The binder covers a patch of a DUF3168 domain-containing protein where strands expose hydrophobic side chains beside charged loops and a stretch of helix. The binder itself is a 71-residue helical minibinder.

Target: MADSALPLLQAVVALLKAQPDIAALVGPRIYGAAPSKGSAVKYPFMLVTCDSAPFAADSFSGMEHTLRIQAFARESKPGTVLTLRKLAFDAIDRKEINLALPNSQLILAEFDGIATAFPEPDGRTYQSLIEFKVLVN

Starting binder: MSEKVRAVKEQFGAGIFARLFRATLKDVLEDIEENGEFTDELRAEAKATYVHIGMTPENADAFIDYLLENL

Predicted structure:
């Protein structure tokens, strides 16, 4: 009954921070939770979140996480957030060997087909989103 | 299906086994499309990943062979 959500988020944040091309764009600004209301947030930045459910479809006990990586840039064009999205894809999709969790085994990390980018309603910010399914035992 | 591949299926369960098989098949087909063959480099990476996630080296090799037999 180990909840692997927090260890997964921590491992993914660390993995993304370790990518030189990501660091060149966002520096250390990769967060596991949305910045506080009213805080002065520097752009670009990335956000790592997940939704989790017990995986009990067979004799295997563990968790399935829907891992979400978002990138945000103060730009009128999507170039930066699309670059960050591709870099996240390259670091995570079928790169299970890059992720080790304490007390749990990460079994599969796979892009689930959901990737998007859009201007935010404020007209000044672009956002991208990419999702992965992550199985942890 | 060999004894080793059945052991992989029992270790992970049928659902995860099917997910691993599909994901690995996709990797192999992409390598063939990009490089004209399933390269020794990609095979070594796959094996290391399967050992990392909990297969024995022998079972990882058998799983890869099983996948190649079912392309």
């Amino acid at each position: 009954m180990a909840d692997s959500a927090l260890p997964l988020l921590q491992a993914v944040v660390a993995l993304l921070k370790a990518q030189p091309d990501i660091a060149a764009l966002v520096g250390p600004r990769i967060y596991g939770a949305a910045p506080s209301k009213g805080s002065a947030v520097k752009y670009p930045f990335m956000l790592v979140t997940c939704d989790s459910a017990p995986f009990a479809a067979d004799s295997f006990s563990g968790m399935e996480h829907t891992l979400r990586i978002q990138a945000f840039a103060r730009e009128s064009k999507p170039g930066t957030v699309l670059t960050l999205r591709k870099l996240a894809f390259d670091a995570i999709d079928r790169k299970e060997i890059n992720l080790a969790l304490p007390n749990s085994q990460l079994i599969l990390a796979e892009f689930d087909g959901i990737a998007t980018a859009f201007p935010e309603p404020d007209g000044r910010t672009y956002q991208s989103l990419i999702e992965f399914k992550v199985l942890v035992n | 299906m060999s004894e080793k591949v059945r052991a992989v299926k029992e270790q992970f369960g049928a659902g995860i086994f099917a997910r691993l098989f599909r994901a690995t098949l996709k990797d192999v087909l992409e390598d063939i499309e990009e490089n004209g063959e399933f390269t020794d480099e990609l095979r070594a990476e796959a094996k290391a990943t399967y050992v990392h996630i909990g297969m024995t080296p022998e079972n990882a090799d058998a799983f890869i062979d099983y996948l190649l037999e079912n392309l």

Initially, binder Phe12, Leu20 and Ile53 gather around target Ile107, while the second helix forms salt bridges with target Glu64, Arg94 and Glu110. Nothing here is measured; every structure and outcome is a prediction. Each design is built on and compared with the parent sequence, the best so far.

## Design 1

Problem: Is Ala18Glu+Thr24Tyr+Asp27Arg an upgrade? In the second helix, Ala18 has no steady contact, Thr24 grazes target Arg94, and Asp27 salt-bridges that arginine.

Solution: Yes, a large predicted upgrade, and it becomes the parent sequence. Tyr24 hydrogen-bonds to the target's Ile107 backbone and rests on its Leu108. Arg27 pairs with target Glu96 and bonds to the Ala109 backbone. It also lies against target Arg94, but new salt bridges from binder Glu30 and Asp31 to that arginine may offset the repulsion. Glu18 makes no steady contact. The backbone bonds plausibly help, though no substitution is tested alone.

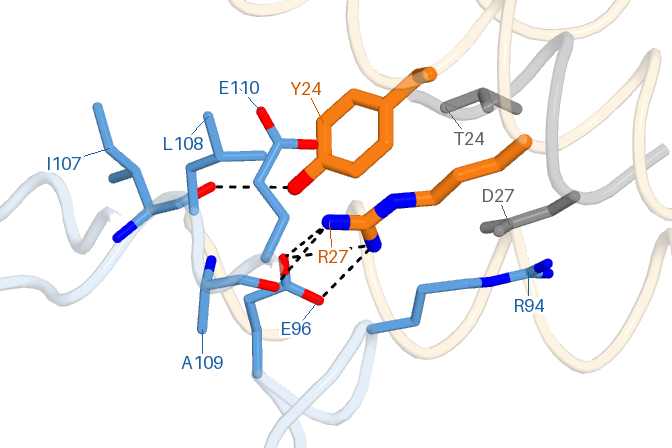
Asp27Arg and Thr24Tyr, old side chains gray and new ones orange, with target Arg94, Glu96, Ile107 and Leu108 in blue. Throughout, dashed lines are the polar contacts of just the one model drawn; a bond that most other predictions lack is treated as absent in the text.

## Design 2

Problem: True or false: Arg27Gln+Asp31Ser+Ile53Ala weakens binding. Arg27 and Asp31 meet target Arg94; Ile53, in the third helix, touches target Glu96 and Ile107.

Solution: True; predicted binding is far weaker. Gln27 hydrogen-bonds to target Arg94, Ser31 disengages, and Ala53 keeps only target Ile107. Lost salt bridges and reduced packing probably both contribute.

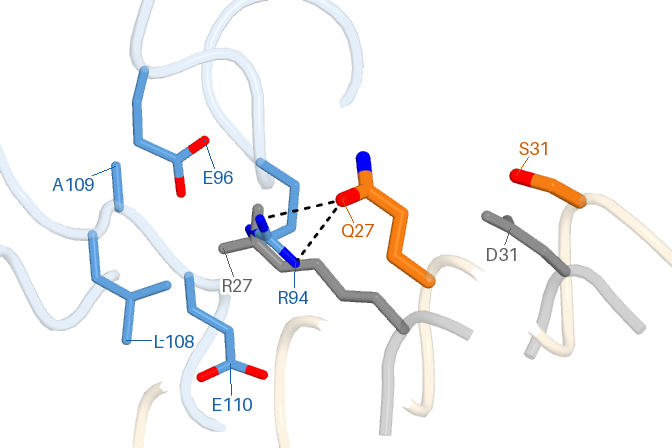
Arg27Gln and Asp31Ser near target Arg94 and Glu96.

## Design 3

Problem: Does Gly13Lys+Arg27Glu+His52Thr gain or lose affinity? Loop residue Gly13 has no steady partner, Arg27 pairs with target Glu96, and third-helix His52 bonds to the target backbone at Glu96 and Leu99.

Solution: It loses a great deal of predicted affinity. The binder relocates, with Glu27 pairing with target Arg29 and Thr52 touching target Ala14. This suggests the original site has lost its anchors.

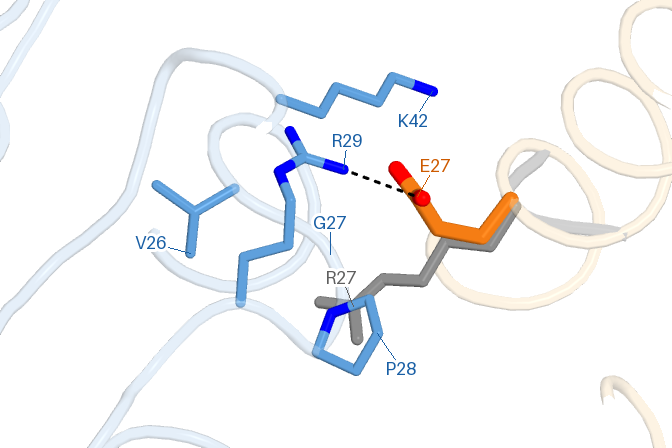
Arg27Glu, with the old binder laid onto the new pose, near target Gly27, Pro28 and Arg29.

## Design 4

Problem: Is Ile16Gly+Arg19Gly+Arg27Pro likely to hurt? Ile16 touches target Phe55 and Ile107; the arginines pair with target Glu64 and Glu96, respectively.

Solution: Yes, it is predicted to hurt badly. No reliable placement emerges. Glycine and proline remove contacting groups and may destabilize the second helix.

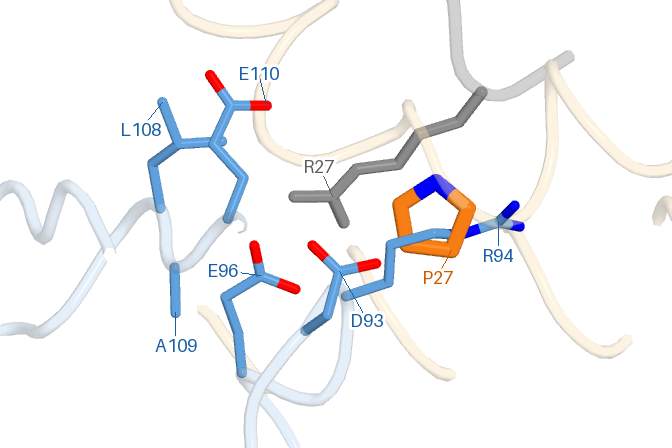
Arg27Pro, overlaid on the parent pose, near target Arg94 and Glu96.

## Design 5

Problem: Would ordering Arg19Tyr+Tyr24Asp+His52Asn give a better binder? Arg19 and Tyr24 both touch target Leu108, and His52 rests on target Ile97.

Solution: No, a much worse one is expected. Its pose is uncertain, but aspartate plausibly suits the hydrophobic strand surface less than tyrosine does.

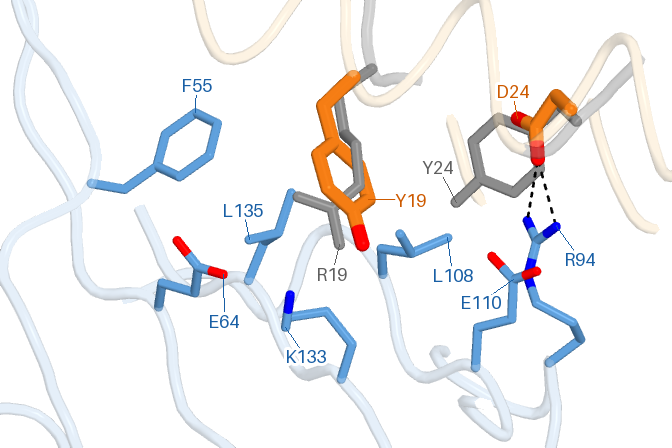
Arg19Tyr and Tyr24Asp with target Glu64, Leu108 and Leu135.

## Design 6

Problem: Suppose Phe12Leu+Arg19Ile+Tyr24Phe is swapped in. First-helix Phe12 touches target Ile107, Arg19 pairs with target Glu64, and Tyr24 bonds to the target backbone. Is that an upgrade?

Solution: No, a steep predicted downgrade. Leu12 only brushes target Ser59, Ile19 lies on target Phe55 and Leu135, and Phe24 loses steady contact. The tyrosine's hydroxyl may be what holds its ring in place.

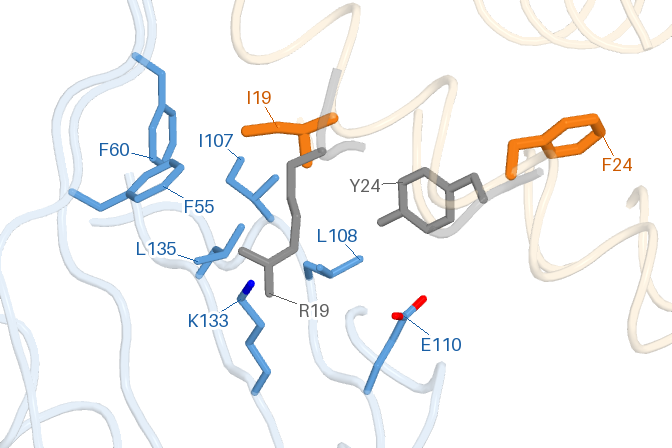
Arg19Ile and Tyr24Phe with target Phe55, Ile107 and Leu135.

## Design 7

Problem: Is Phe12Leu+Tyr24Phe+Asp31Ser an upgrade over the parent sequence? Phe12 and Tyr24 contact target Ile107, while Asp31 pairs with target Arg94.

Solution: No, it is modelled as a major downgrade, without a dependable pose. It shares two substitutions with Design 6, casting suspicion on that pair without separating them.

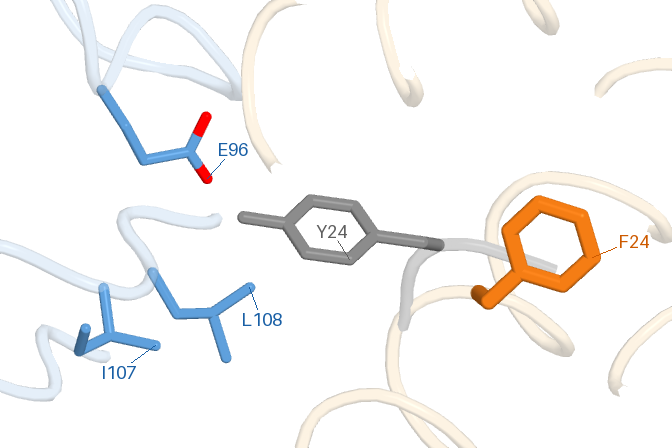
Tyr24Phe with target Glu96, Ile107 and Leu108.

## Design 8

Problem: True or false: Arg19Val+Asp31Thr+His52Met binds less tightly. Arg19 and Asp31 pair with target Glu64 and Arg94, respectively; His52 bonds to the target backbone.

Solution: True, by a wide computed margin. Val19 touches target Phe55 and Leu135, and Thr31 disengages. Met52 sits against target Glu96 and Ile97 without histidine's hydrogen bonds, suggesting that packing alone is insufficient there.

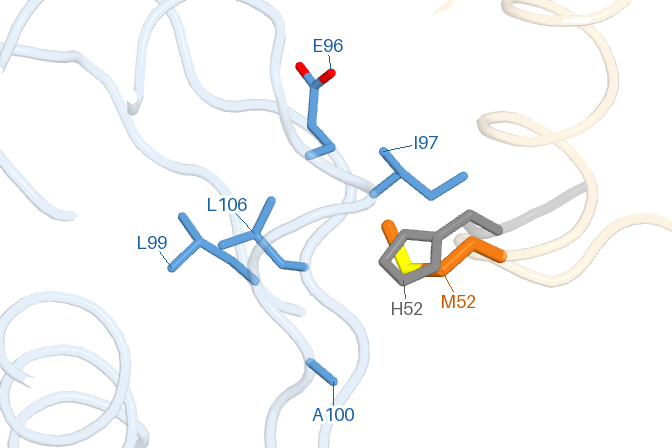
His52Met beside target Glu96, Ile97 and Leu99.

## Design 9

Problem: Does affinity rise or fall with Ile16Val+Glu30Arg+His52Asp? Ile16 touches target Phe55 and Ile107, Glu30 pairs with target Arg94, and His52 bonds to target Glu96 and Leu99.

Solution: Predicted affinity falls sharply. Val16 keeps only target Phe55, Arg30 finds no steady partner, and Asp52 retains target Ile97 and Gln105 but loses both of those bonds. A likely factor is that aspartate cannot donate hydrogen bonds to backbone carbonyls.

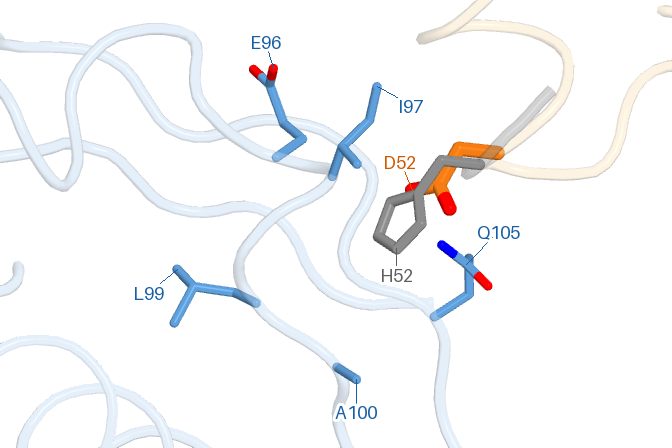
His52Asp beside target Glu96, Ile97 and Gln105.

## Design 10

Problem: Could you say whether Arg27Glu+Glu30Tyr+His52Ile harms the interaction? Arg27 and His52 engage target Glu96; Glu30 pairs with target Arg94.

Solution: Yes, severe harm is predicted, and the binder's position is unresolved. Glu27 might repel target Glu96, while the other substitutions remove a charge and a hydrogen-bonding ring.

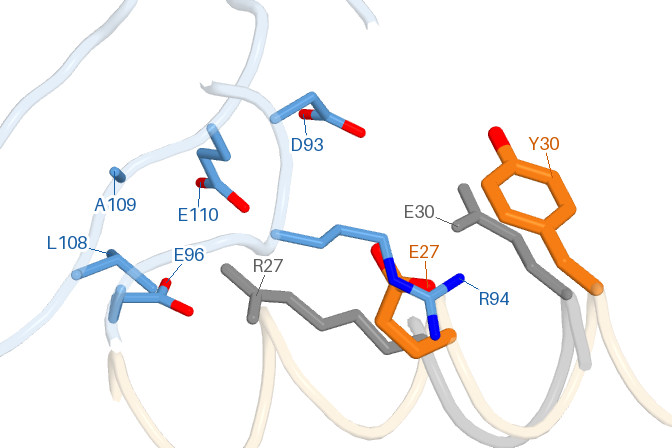
Arg27Glu and Glu30Tyr, overlaid on the parent pose, near target Arg94 and Glu96.

## Design 11

Problem: Would Ile16Phe+Thr49Ile+His52Asn make a better binder? Ile16 touches target Phe55 and Ile107; Thr49 and His52, in the third helix, contact target Glu96.

Solution: No, the prediction is far worse. Phe16 adds target Phe60, but Ile49 and Asn52 only skim the surface, and binder Phe12 and Leu20 leave target Ile107. Extra aromatic contact apparently cannot cover those losses.

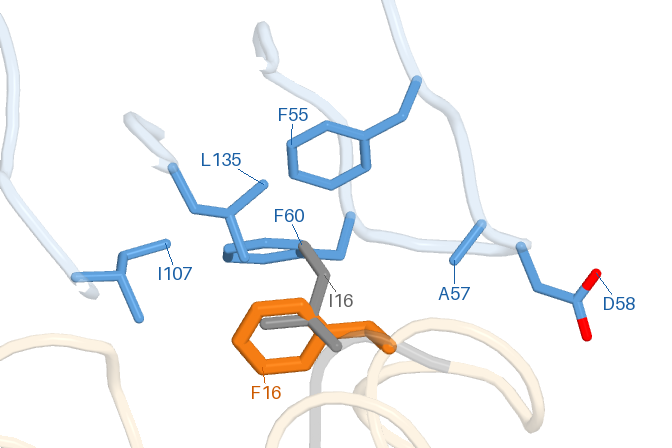
Ile16Phe among target Phe55, Phe60 and Ile107.

## Design 12

Problem: Suppose we introduce Gly13Arg+His52Val+Ile53Gly. Gly13 lacks steady contact, His52 bonds to the target backbone, and Ile53 touches target Glu96 and Ile107. Does binding improve?

Solution: No, predicted binding deteriorates greatly. No trustworthy complex emerges, perhaps because the third helix gives up both hydrogen bonding and hydrophobic bulk.

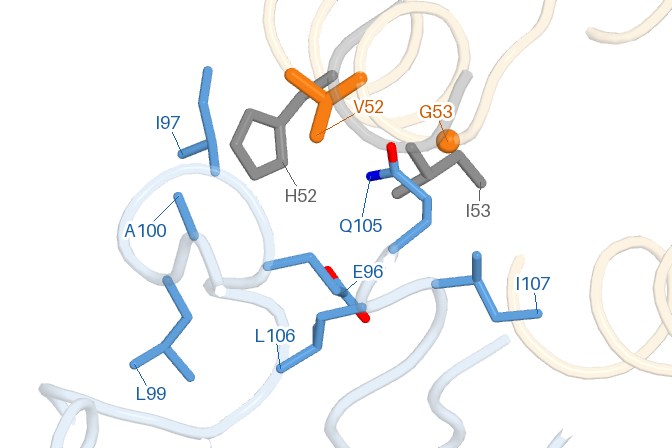
His52Val and Ile53Gly, overlaid on the parent pose, near target Glu96, Leu99 and Ile107.

## Design 13

Problem: Is Leu20Trp+Arg27Trp+Ile53Asn a step up? Leu20 and Ile53 rest on target Ile107, and Arg27 pairs with target Glu96.

Solution: No, it is a long step down in predicted binding. The pose is unsettled; the tryptophans may crowd the interface, and asparagine may be too polar for target Ile107.

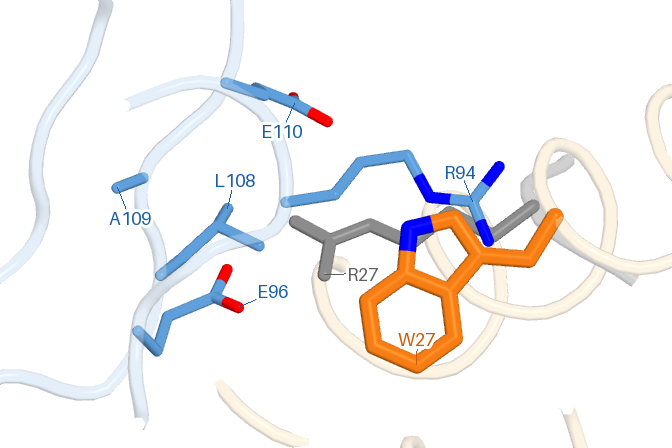
Arg27Trp, overlaid on the parent pose, near target Arg94, Glu96 and Ala109.

## Design 14

Problem: True or false: Tyr24Arg+Arg27Asp+His52Asn loosens binding. All three parent side chains hydrogen-bond to the target backbone.

Solution: True; predicted binding is plainly weaker. Arg24 pairs with target Glu96 and Asp27 with target Arg94, while Asn52 makes only glancing contacts. The new salt bridges may partly compensate for the missing backbone bonds.

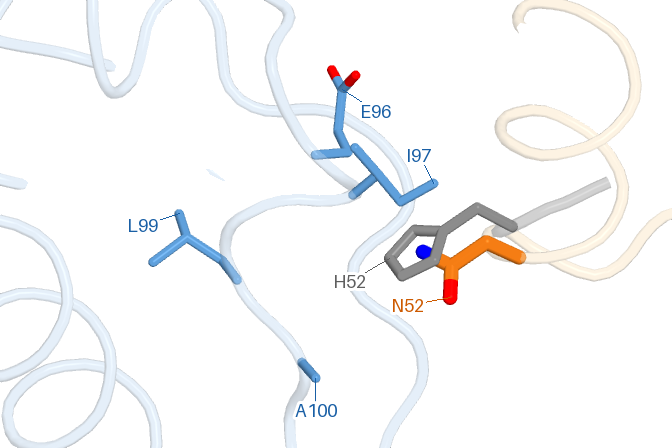
His52Asn near target Glu96, Ile97 and Leu99.

## Design 15

Problem: Does Phe12Gly+Ala14Asp+Arg27Met gain or lose affinity? Phe12 touches target Ile107, Ala14 grazes target Asp58 from the second helix, and Arg27 pairs with target Glu96.

Solution: It loses heavily in computed affinity, with no convincing placement. Packing and charge pairing are probably lost, and Asp14 may repel target Asp58.

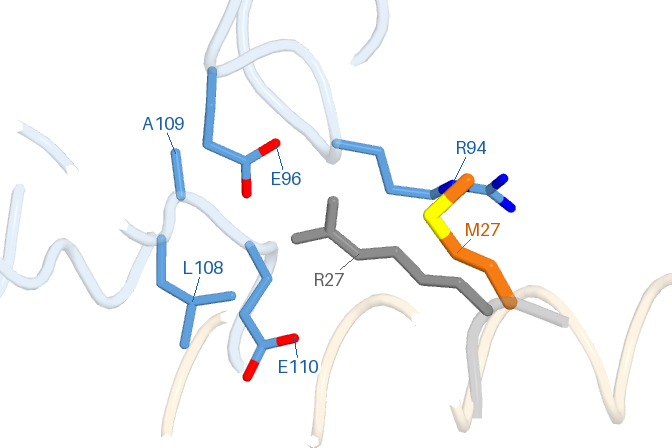
Arg27Met with target Arg94, Glu96 and Glu110.

## Design 16

Problem: Is Tyr24Thr+Arg27Asp+Ala46Pro likely to do harm? Tyr24 and Arg27 bond to the target backbone at Ile107 and Ala109; Ala46 has no steady contact.

Solution: Yes, great harm is predicted, and contacts cannot be assigned reliably. Two substitutions restore starting residues, presumably undoing earlier gains, and proline may distort the third helix.

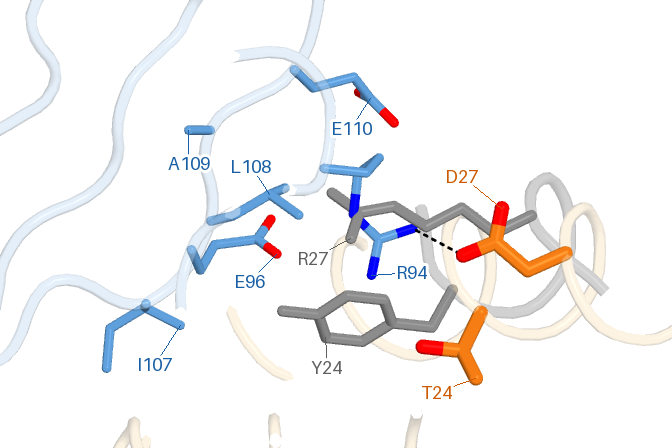
Arg27Asp and Tyr24Thr with target Arg94, Ile107 and Ala109.

## Design 17

Problem: Would ordering Arg19Glu+Lys26Arg+Ile53Met give a better binder? Arg19 pairs with target Glu64, second-helix Lys26 has no steady partner, and Ile53 touches target Glu96 and Ile107.

Solution: Yes, a better binder is predicted, and these substitutions are kept. Glu19 pairs with target Lys133 while lying on target Phe55 and Leu135. Binder Arg26 and Arg27 both reach target Glu110. Met53 retains target Ile107 and makes a backbone hydrogen bond with target Gln105. Improved charge matching is a plausible reason, though credit belongs to the set.

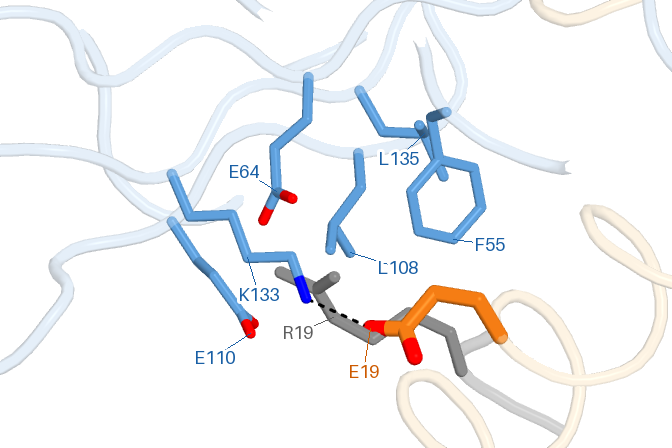
Arg19Glu with target Phe55, Glu64, Lys133 and Leu135.

## What the predictions favor

Design 17 is the overall best, with far better predicted binding than the start. It carries Ala18Glu+Arg19Glu+Thr24Tyr+Lys26Arg+Asp27Arg+Ile53Met.

Final binder: MSEKVRAVKEQFGAGIFEELFRAYLRRVLEDIEENGEFTDELRAEAKATYVHMGMTPENADAFIDYLLENL

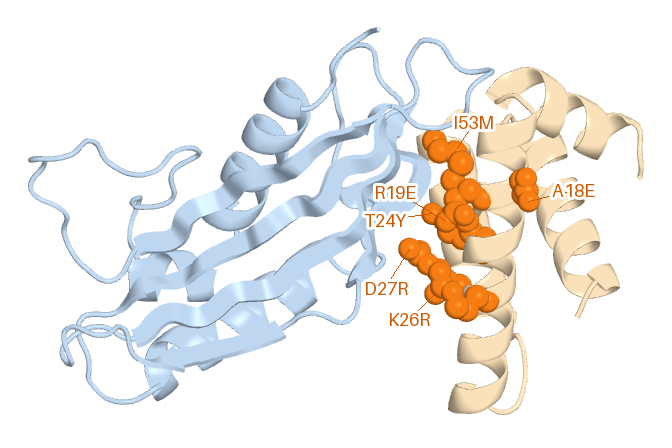
The final complex, target pale blue and binder pale orange, with side chains that differ from the start as orange spheres.

Because substitutions always come in groups, individual preferences are inferences. The predictions favor hydrophobic cover for target Phe55, Ile107 and Leu108, supplied by binder Phe12, Ile16, Ala23 and a sizeable nonpolar residue at 53. They also favor side chains that hydrogen-bond to the target backbone: binder Tyr24, Arg27 and His52.

Around these anchors, matched charges fare best: binder Glu19 for target Lys133, arginines at 26 and 27 for target Glu110 and Glu96, and acids at 30 and 31 for target Arg94. The predictions argue against glycine or proline within the helices, shrinking the hydrophobic contacts, and trading the backbone bonds for packing alone.